A binder for this site on a bacterial cupin had to cover exposed aromatic and aliphatic side chains on a set of β-strands, while also accommodating the charged residues and backbone polar groups among them. Burying a nonpolar surface is generally favorable, but a polar group that gives up its water needs a new partner.

Target sequence: MKKITVKRLEDEELCKRGIFSWPIWEKEVSKFSWIYSEEEACYIVDGKATVTPLDGQHAISVSSGDYVVFPAGLECIWEIHEAIKKHFNFE

Starting design, a 64-residue minibinder: QNEEARRRRLRVIAELQSAFQHTQASVYRAYPRLGLPVSPEVKRAFNRLFDAVVEIANAIEAED

Folding the sequences together gives this model.
């Protein structure tokens, strides 16, 4: 099962991982589907969204301070409730 | 047959979305490397481009 993981990391760990040097993505209130070809890690700076996997897993909420990993192969629907600002990285 | 065609369309959409993400990331990484800030205008343009990518994906998914 391809599972979204959500964590809260201490600021020290965020700095150690170099997360704040990752590029920033911003998006206003909207709804769209997305297919992850690669694993993506992101850190939510601001905003609120619900991500609903299409494989029957429960939707998750993400908000400011969340470190989120989307697995490769995930197909989902993003619904942004408050404008999102996030750092992202994939590889 | 219809399921197989639908799965092929989803693969095309995944390719589209991957190409967009890599393009945006490359541009956003180049700015600080060259000592430049990403301008608000460039960010807005990428957001409009993202919306267009969503429109294309929706059109591909709707094909029969």
């Amino acid at each position: 099962m391809k599972k979204i993981t959500v964590k809260r990391l201490e600021d020290e760990e965020l700095c150690k991982r170099g997360i704040f040097s990752w590029p920033i993505w911003e998006k206003e209130v909207s709804k769209f589907s997305w297919i992850y070809s690669e694993e993506e890690a992101c850190y939510i700076v601001d905003g609120k969204a619900t991500v609903t996997p299409l494989d029957g897993q429960h939707a998750i909420s993400v908000s400011s301070g969340d470190y989120v990993v989307f697995p490769a192969g995930l197909e989902c629907i993003w619904e942004i409730h408050e404008a999102i600002k996030k750092h992202f990285n994939f590889e | 047959q219809n399921e197989e065609a639908r799965r092929r369309r989803l693969r095309v959409i995944a390719e589209l979305q991957s190409a967009f993400q890599h393009t945006q990331a490359s541009v956003y990484r180049a700015y600080p490397r060259l000592g430049l800030p990403v301008s608000p205008e460039v960010k807005r343009a990428f957001n409009r481009l993202f919306d267009a990518v969503v429109e294309i994906a929706n059109a591909i998914e709707a094909e029969d």

All structures and effects on binding came from a computer model's assessment of the interface, and none was measured.

The starting design met the target with two helices. Along the first, Leu10, Ile13 and Ala14 gathered around target Ile35, Gln17 and Gln21 lay against target Trp34, and His22, Ala25, Tyr28 and Arg29 covered the region of target Pro23, Phe88 and Phe90. The second placed Phe50 among the target's aromatic rings, with Lys43 and Asp51 forming salt bridges nearby. Each round modified the baseline, meaning the best design up to that point, and was compared with it.

Round 1 combined Ala14Leu, His22Gln and Arg29Glu in the first helix, and predicted binding was far weaker. Ala14 had touched target Ile35 and made a backbone hydrogen bond to Ser37, while His22 and Arg29 had hydrogen-bonded to target Glu38 and Asn89, respectively. The variant could not be placed reliably on the target, so crowding by leucine and disrupted polar pairing were only possible explanations. The starting design remained the baseline.

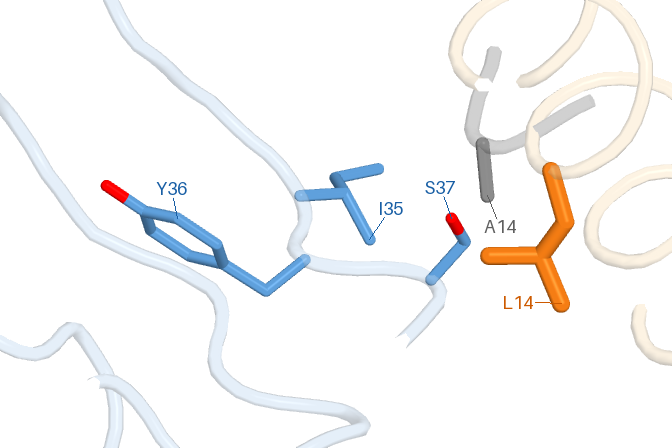
Ala14Leu, with the old side chain in gray, the new one in orange, and target Ile35, Tyr36 and Ser37 in blue. Only one of the repeated predictions is pictured each time, with dashes for its possible hydrogen bonds; the description keeps to bonds found in a majority of the models.

Round 2 made the single change Gln24His, which was predicted to bind far better. From the first helix, the glutamine had only grazed target Trp25. Histidine rested against target Trp25 and Phe88 and hydrogen-bonded to the backbone of Ile24, and binder Gln17 gained a hydrogen bond to the backbone of target Ser33. A flat ring carrying polar nitrogens probably suited this spot because it could serve both aromatic neighbors and an available backbone group. His24 was carried forward.

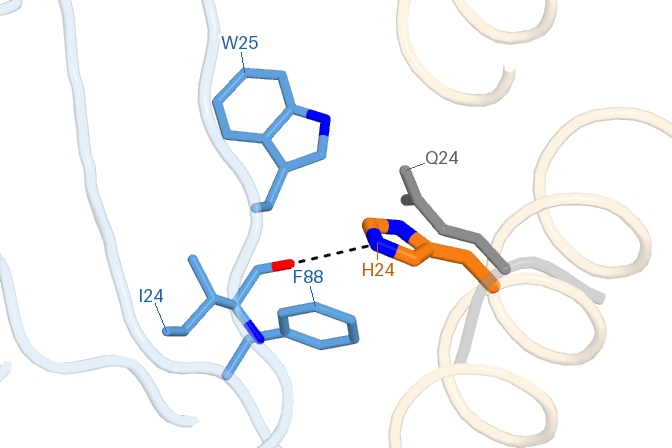
Gln24His beside target Ile24, Trp25 and Phe88.

In round 3, Ile13Leu, His22Arg and Ala25Asp were together predicted to be strongly deleterious. In the baseline, Ile13 touched target Ile35, His22 bonded to target Glu38, and Ala25 sat against target Phe88 and Phe90. No trustworthy model of the new complex emerged. Putting a carboxylate against two phenyl rings was a plausible cost, though it could not be separated from the other changes. All three were dropped.

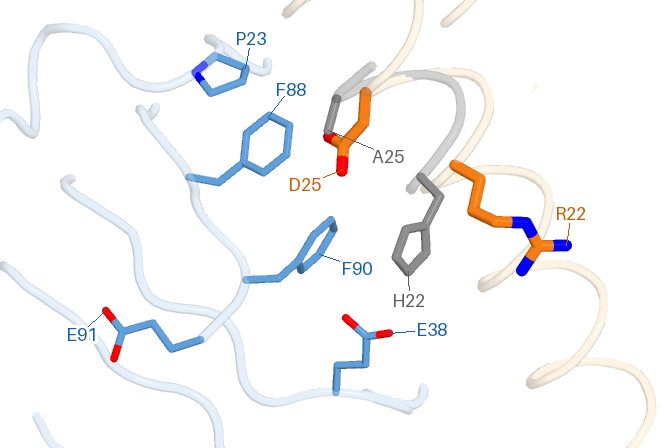
Ala25Asp and His22Arg with target Pro23, Glu38, Phe88, Phe90 and Glu91.

Round 4 tried Gln17Val, Ala25Leu and Phe50Val, a set expected to reduce affinity greatly. Valine at 17 still touched target Trp34 but could not reproduce glutamine's hydrogen bonds to the backbone of Ser33 and Ile35. Leu25 exchanged target Phe88 for Pro23. Where Phe50 had spanned target Trp25, Lys27, Phe32 and Trp34, valine reached only Trp25. Contacts also shifted elsewhere, with binder Lys43 losing its salt bridge. Lost polar pairing and thinner aromatic coverage may both have contributed, and the baseline stood.

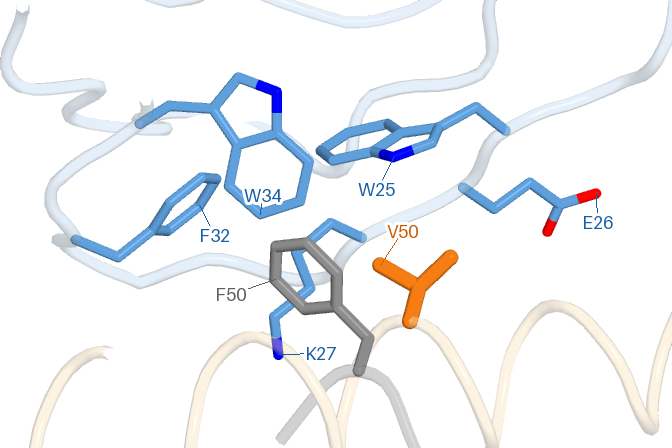
Phe50Val among target Trp25, Glu26, Lys27, Phe32 and Trp34.

Leu10Ile, Phe50Gly and Asp51Glu followed in round 5, and the variant was predicted to bind much worse. Ile10 kept target Ile35 and added Glu75, but Gly50 made no lasting contact. Glu51 only brushed target Lys27, which had formed a salt bridge with the aspartate, and the bridge from binder Lys43 to target Glu26 also disappeared. Glycine probably left the aromatic patch uncovered and may have loosened the second helix. Nothing was retained.

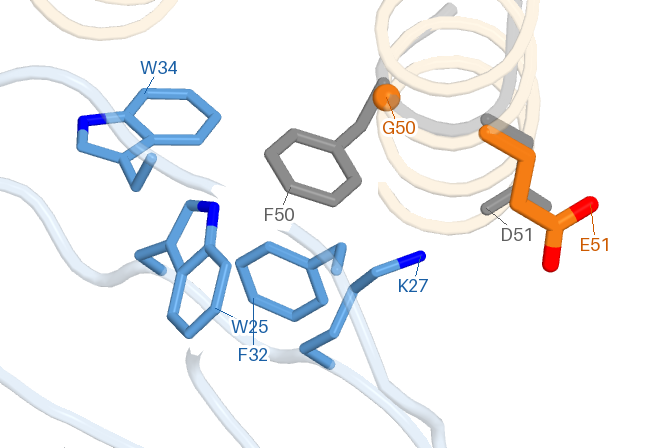
Phe50Gly and Asp51Glu facing target Trp25, Lys27, Phe32 and Trp34.

Round 6 brought together Ala25Ile, Phe50Leu and Val54Ser, for which predicted binding was much weaker. All three original residues had lain against target aromatic rings, Val54 against Phe32. The new binding arrangement was too uncertain to interpret. Extra bulk on the first helix and less nonpolar surface on the second could each have spoiled the fit, and the set was discarded.

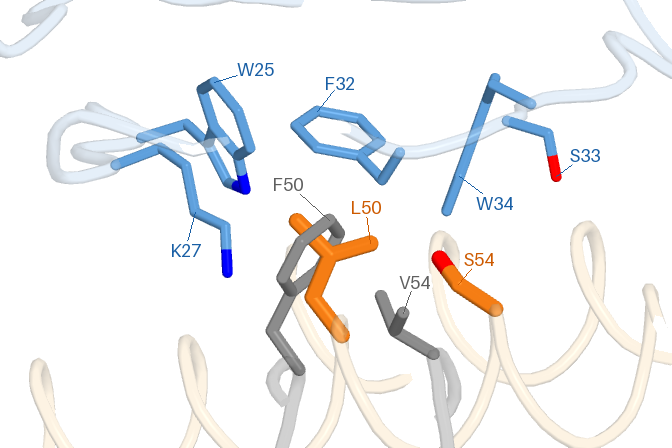
Phe50Leu and Val54Ser with target Trp25, Lys27, Phe32, Ser33 and Trp34.

Round 7 tested Asn47Ser alone, and the change was predicted to be neutral. In the baseline, this second-helix asparagine only skimmed target Glu26, and serine had similarly faint contact with target Lys27 and Glu28. Neither side chain appeared to contribute much, so the baseline kept its asparagine.

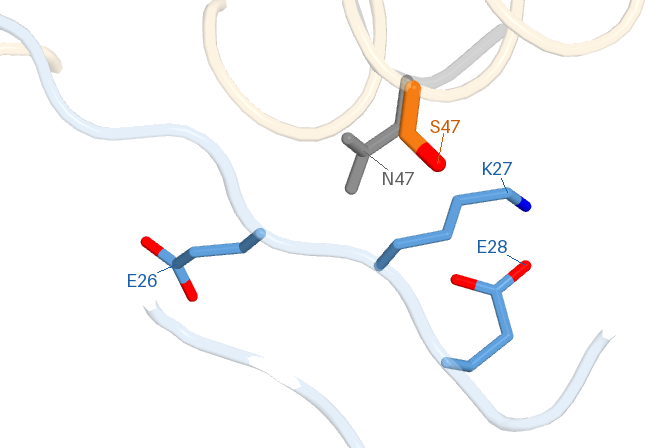
Asn47Ser near target Glu26, Lys27 and Glu28.

With Gln17His, Tyr28Trp and Phe50Lys, the round 8 variant was predicted to bind far worse. The changes replaced a hydrogen-bond partner of the target backbone, a ring lying on target Pro23, and the ring within the aromatic patch. No dependable placement was found. Burying lysine's charge where phenylalanine had been was one likely penalty, but its share was unknown. The baseline was unchanged.

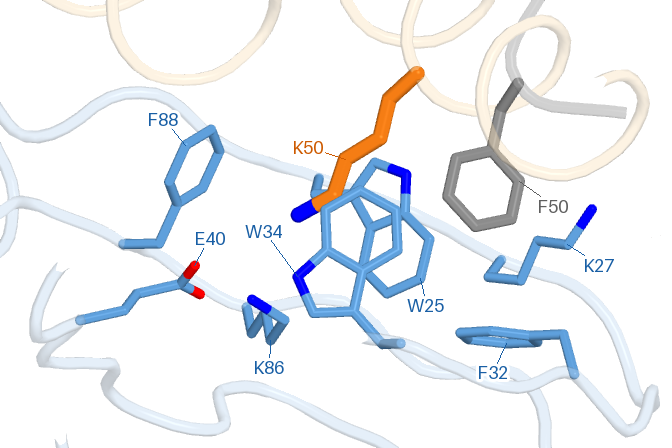
Phe50Lys with target Trp25, Lys27, Phe32, Trp34, Glu40, Lys86 and Phe88.

Round 9 introduced Gln21Ser, Asn47Ser and Asp64Gln, which together were expected to enhance affinity. Ser21 stayed against target Phe90 but gave up glutamine's contact with Trp34 and its hydrogen bond to Glu40. Ser47 scarcely reached target Glu28, and binder position 64, in a terminal loop, had no persistent contact before or after. Binder Gln17 also lost its bond to target Ser33. The contacts did not explain the gain. All three changes entered the baseline.

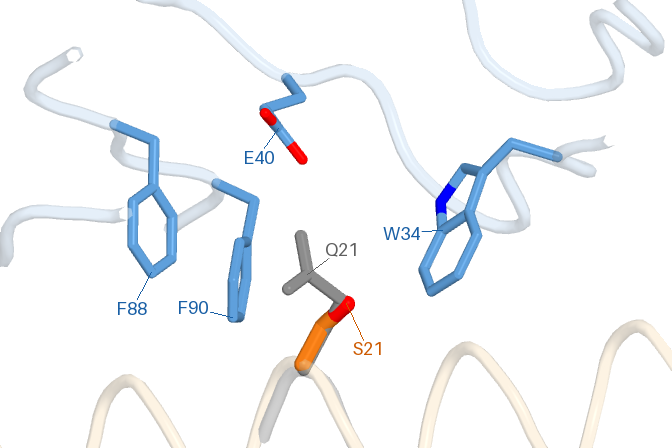
Gln21Ser alongside target Trp34, Glu40, Phe88 and Phe90.

Round 10 altered the first helix with Val12Ile, Phe20Tyr and Leu34Arg, and predicted binding was weaker. Binder positions 12 and 34 had no stable target contact in either form. Phe20 had lightly touched target Trp34, and tyrosine lightly touched both Trp25 and Trp34. Binder Leu10 lost its packing against target Ile35, which may have mattered, although the link to these changes was unclear. The set was not kept.

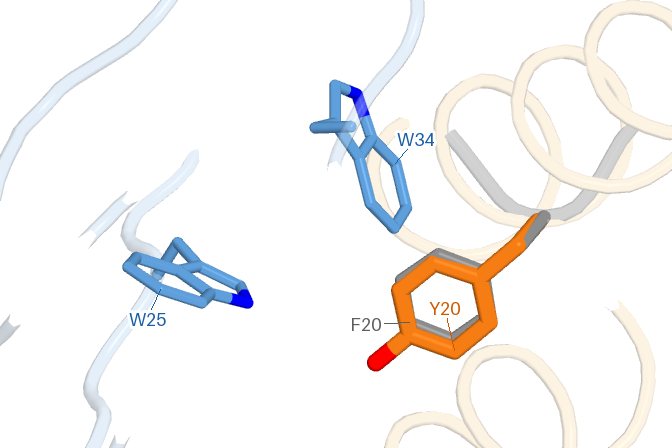
Phe20Tyr next to target Trp25 and Trp34.

Round 11 paired Phe20Tyr with Asn2Ser and Pro32Gly, and this combination was predicted to be beneficial. Tyr20 again made only glancing contact with target Trp25 and Trp34, while binder positions 2 and 32 in the first helix stayed out of the interface. Gln17 regained its hydrogen bond to the backbone of target Ser33, perhaps through a small adjustment of the helix. Since Phe20Tyr had now accompanied opposite outcomes, it could not be credited alone. All three changes were carried forward.

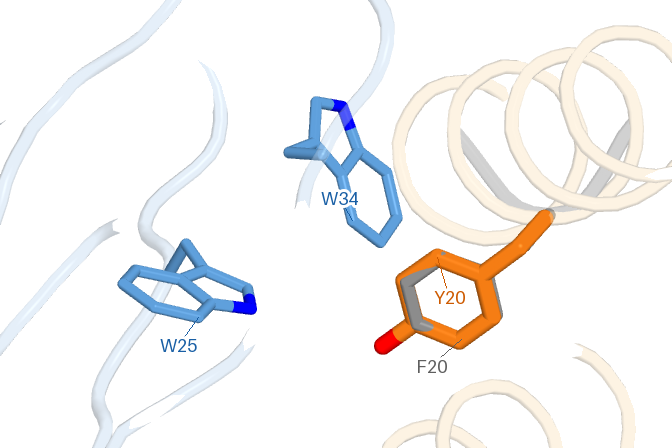
Target Trp25 and Trp34 beside the binder's Phe20Tyr change.

In round 12, the single change Lys43Thr was expected to reduce affinity. Threonine still touched target Glu26 from the second helix, but the salt bridge that lysine had made with it was gone. This suggested that the complementary charge was worth more than contact alone. Lys43 stayed.

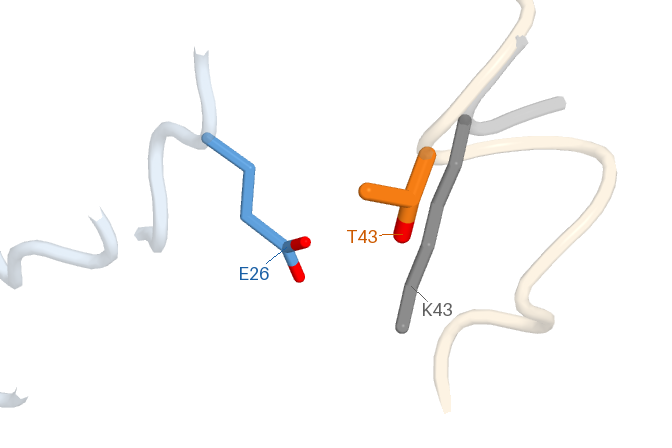
Lys43Thr opposite target Glu26.

Round 13 combined Ser18Asp, Tyr28Leu and Phe50Met in a design predicted to bind much worse. Ser18 had hardly met target Ser37, whereas aspartate lay against it and brought a negative charge close to target Glu38. Leu28 kept target Pro23 and added Phe88, and Met50 reached the same residues as phenylalanine. Elsewhere, binder His24 lost its hydrogen bond to the target backbone, and Arg29 left target Pro23. Charge repulsion, the missing bond and the loss of aromatic rings were all possible causes. The baseline held.

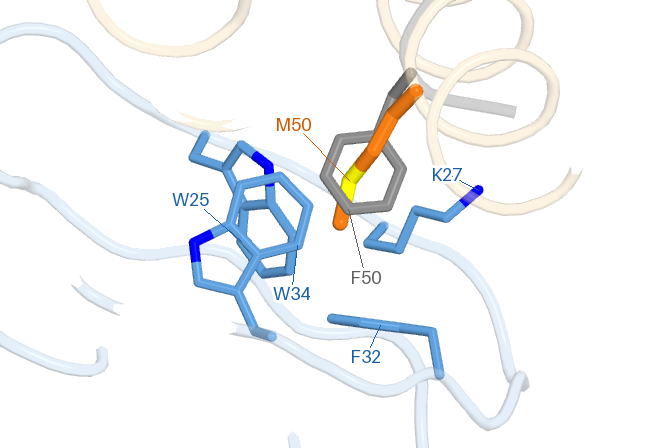
Phe50Met among target Trp25, Lys27, Phe32 and Trp34.

For round 14, the changes were Ile13Leu, Ala25Ile and Phe50Asp, and predicted binding was far weaker. Leu13 preserved the contact with target Ile35, and Ile25 added target Pro23 and Asn89 to alanine's partners. Asp50 hydrogen-bonded to the backbone of target Glu26 but retained only Trp25 from the aromatic patch. Binder His24 lost target Trp25, and binder Arg29 lost target Pro23 and Asn89. The new contacts apparently could not repay these losses or the cost of a charge beside nonpolar rings. None of the changes was adopted.

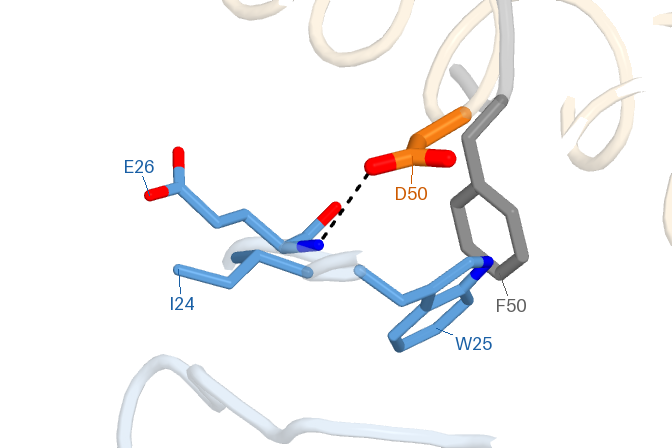
Phe50Asp with target Ile24, Trp25 and Glu26, the old binder overlaid on the new pose.

Round 15 tested Phe50Arg by itself, and it was predicted to be severely deleterious. Phenylalanine had nestled among target Trp25, Lys27, Phe32 and Trp34, whereas the arginine variant had no reliable bound structure. Arginine is costly to strip of water and would carry the same charge as target Lys27, which probably made it a poor match. Phe50 remained.

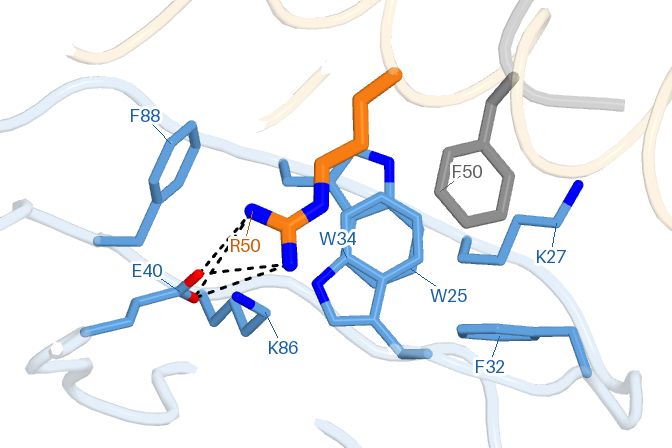
Phe50Arg with target Trp25, Lys27, Phe32, Trp34, Glu40, Lys86 and Phe88.

Round 16 applied Leu10Thr, Gln17Leu and Ala25Pro, which were expected to reduce affinity sharply. Thr10 only grazed target Ile35 and Glu75, where leucine had packed. Leu17 lay against target Trp34 and Ile35 without glutamine's hydrogen bonds, and Pro25 traded target Phe90 for Pro23. Proline may have distorted the first helix, since binder Tyr28 lost target Pro23 and Arg29 lost its bond to target Asn89. These changes were set aside.

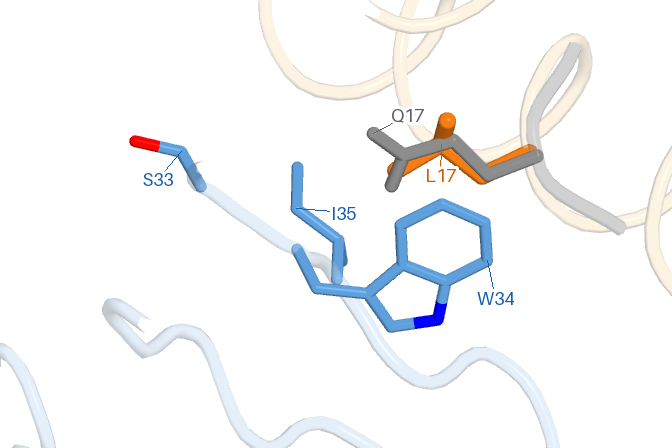
Gln17Leu along target Ser33, Trp34 and Ile35.

The best design overall came from round 11 and was predicted to bind far better than the start, with a confidently modelled interface. It carried Asn2Ser, Phe20Tyr, Gln21Ser, Gln24His, Pro32Gly, Asn47Ser and Asp64Gln.

Final sequence: QSEEARRRRLRVIAELQSAYSHTHASVYRAYGRLGLPVSPEVKRAFSRLFDAVVEIANAIEAEQ

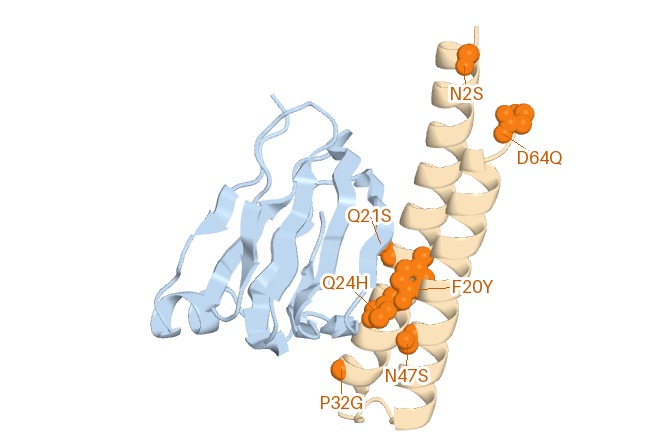
The final complex, with the target in pale blue, the binder in pale orange, and side chains that differ from the start as orange spheres.

The predictions favored a binder that covered the target's aromatic rings while pairing with the polar groups around them. Single changes gave the clearest support to three binder residues: histidine at 24, combining ring packing with a bond to the target backbone; phenylalanine at 50, set among target Trp25, Phe32 and Trp34; and positively charged lysine at 43, opposite target Glu26. Every variant lacking Phe50 fared far worse, although only arginine was tested alone.

Less directly, the combined changes favored a small alanine at 25 against target Phe88 and Phe90, and a glutamine at 17 able to bond to the target strand's backbone. The modelled interface also retained nonpolar residues at 10, 13 and 14 around target Ile35, Val54 on target Phe32, Tyr28 on target Pro23, and His22, Arg29 and Asp51 as partners for target Glu38, Asn89 and Lys27. The predictions argued against placing charges on the aromatic patches and, more tentatively, against an acid near target Glu38 or helix-breaking residues at binder positions 25 and 50.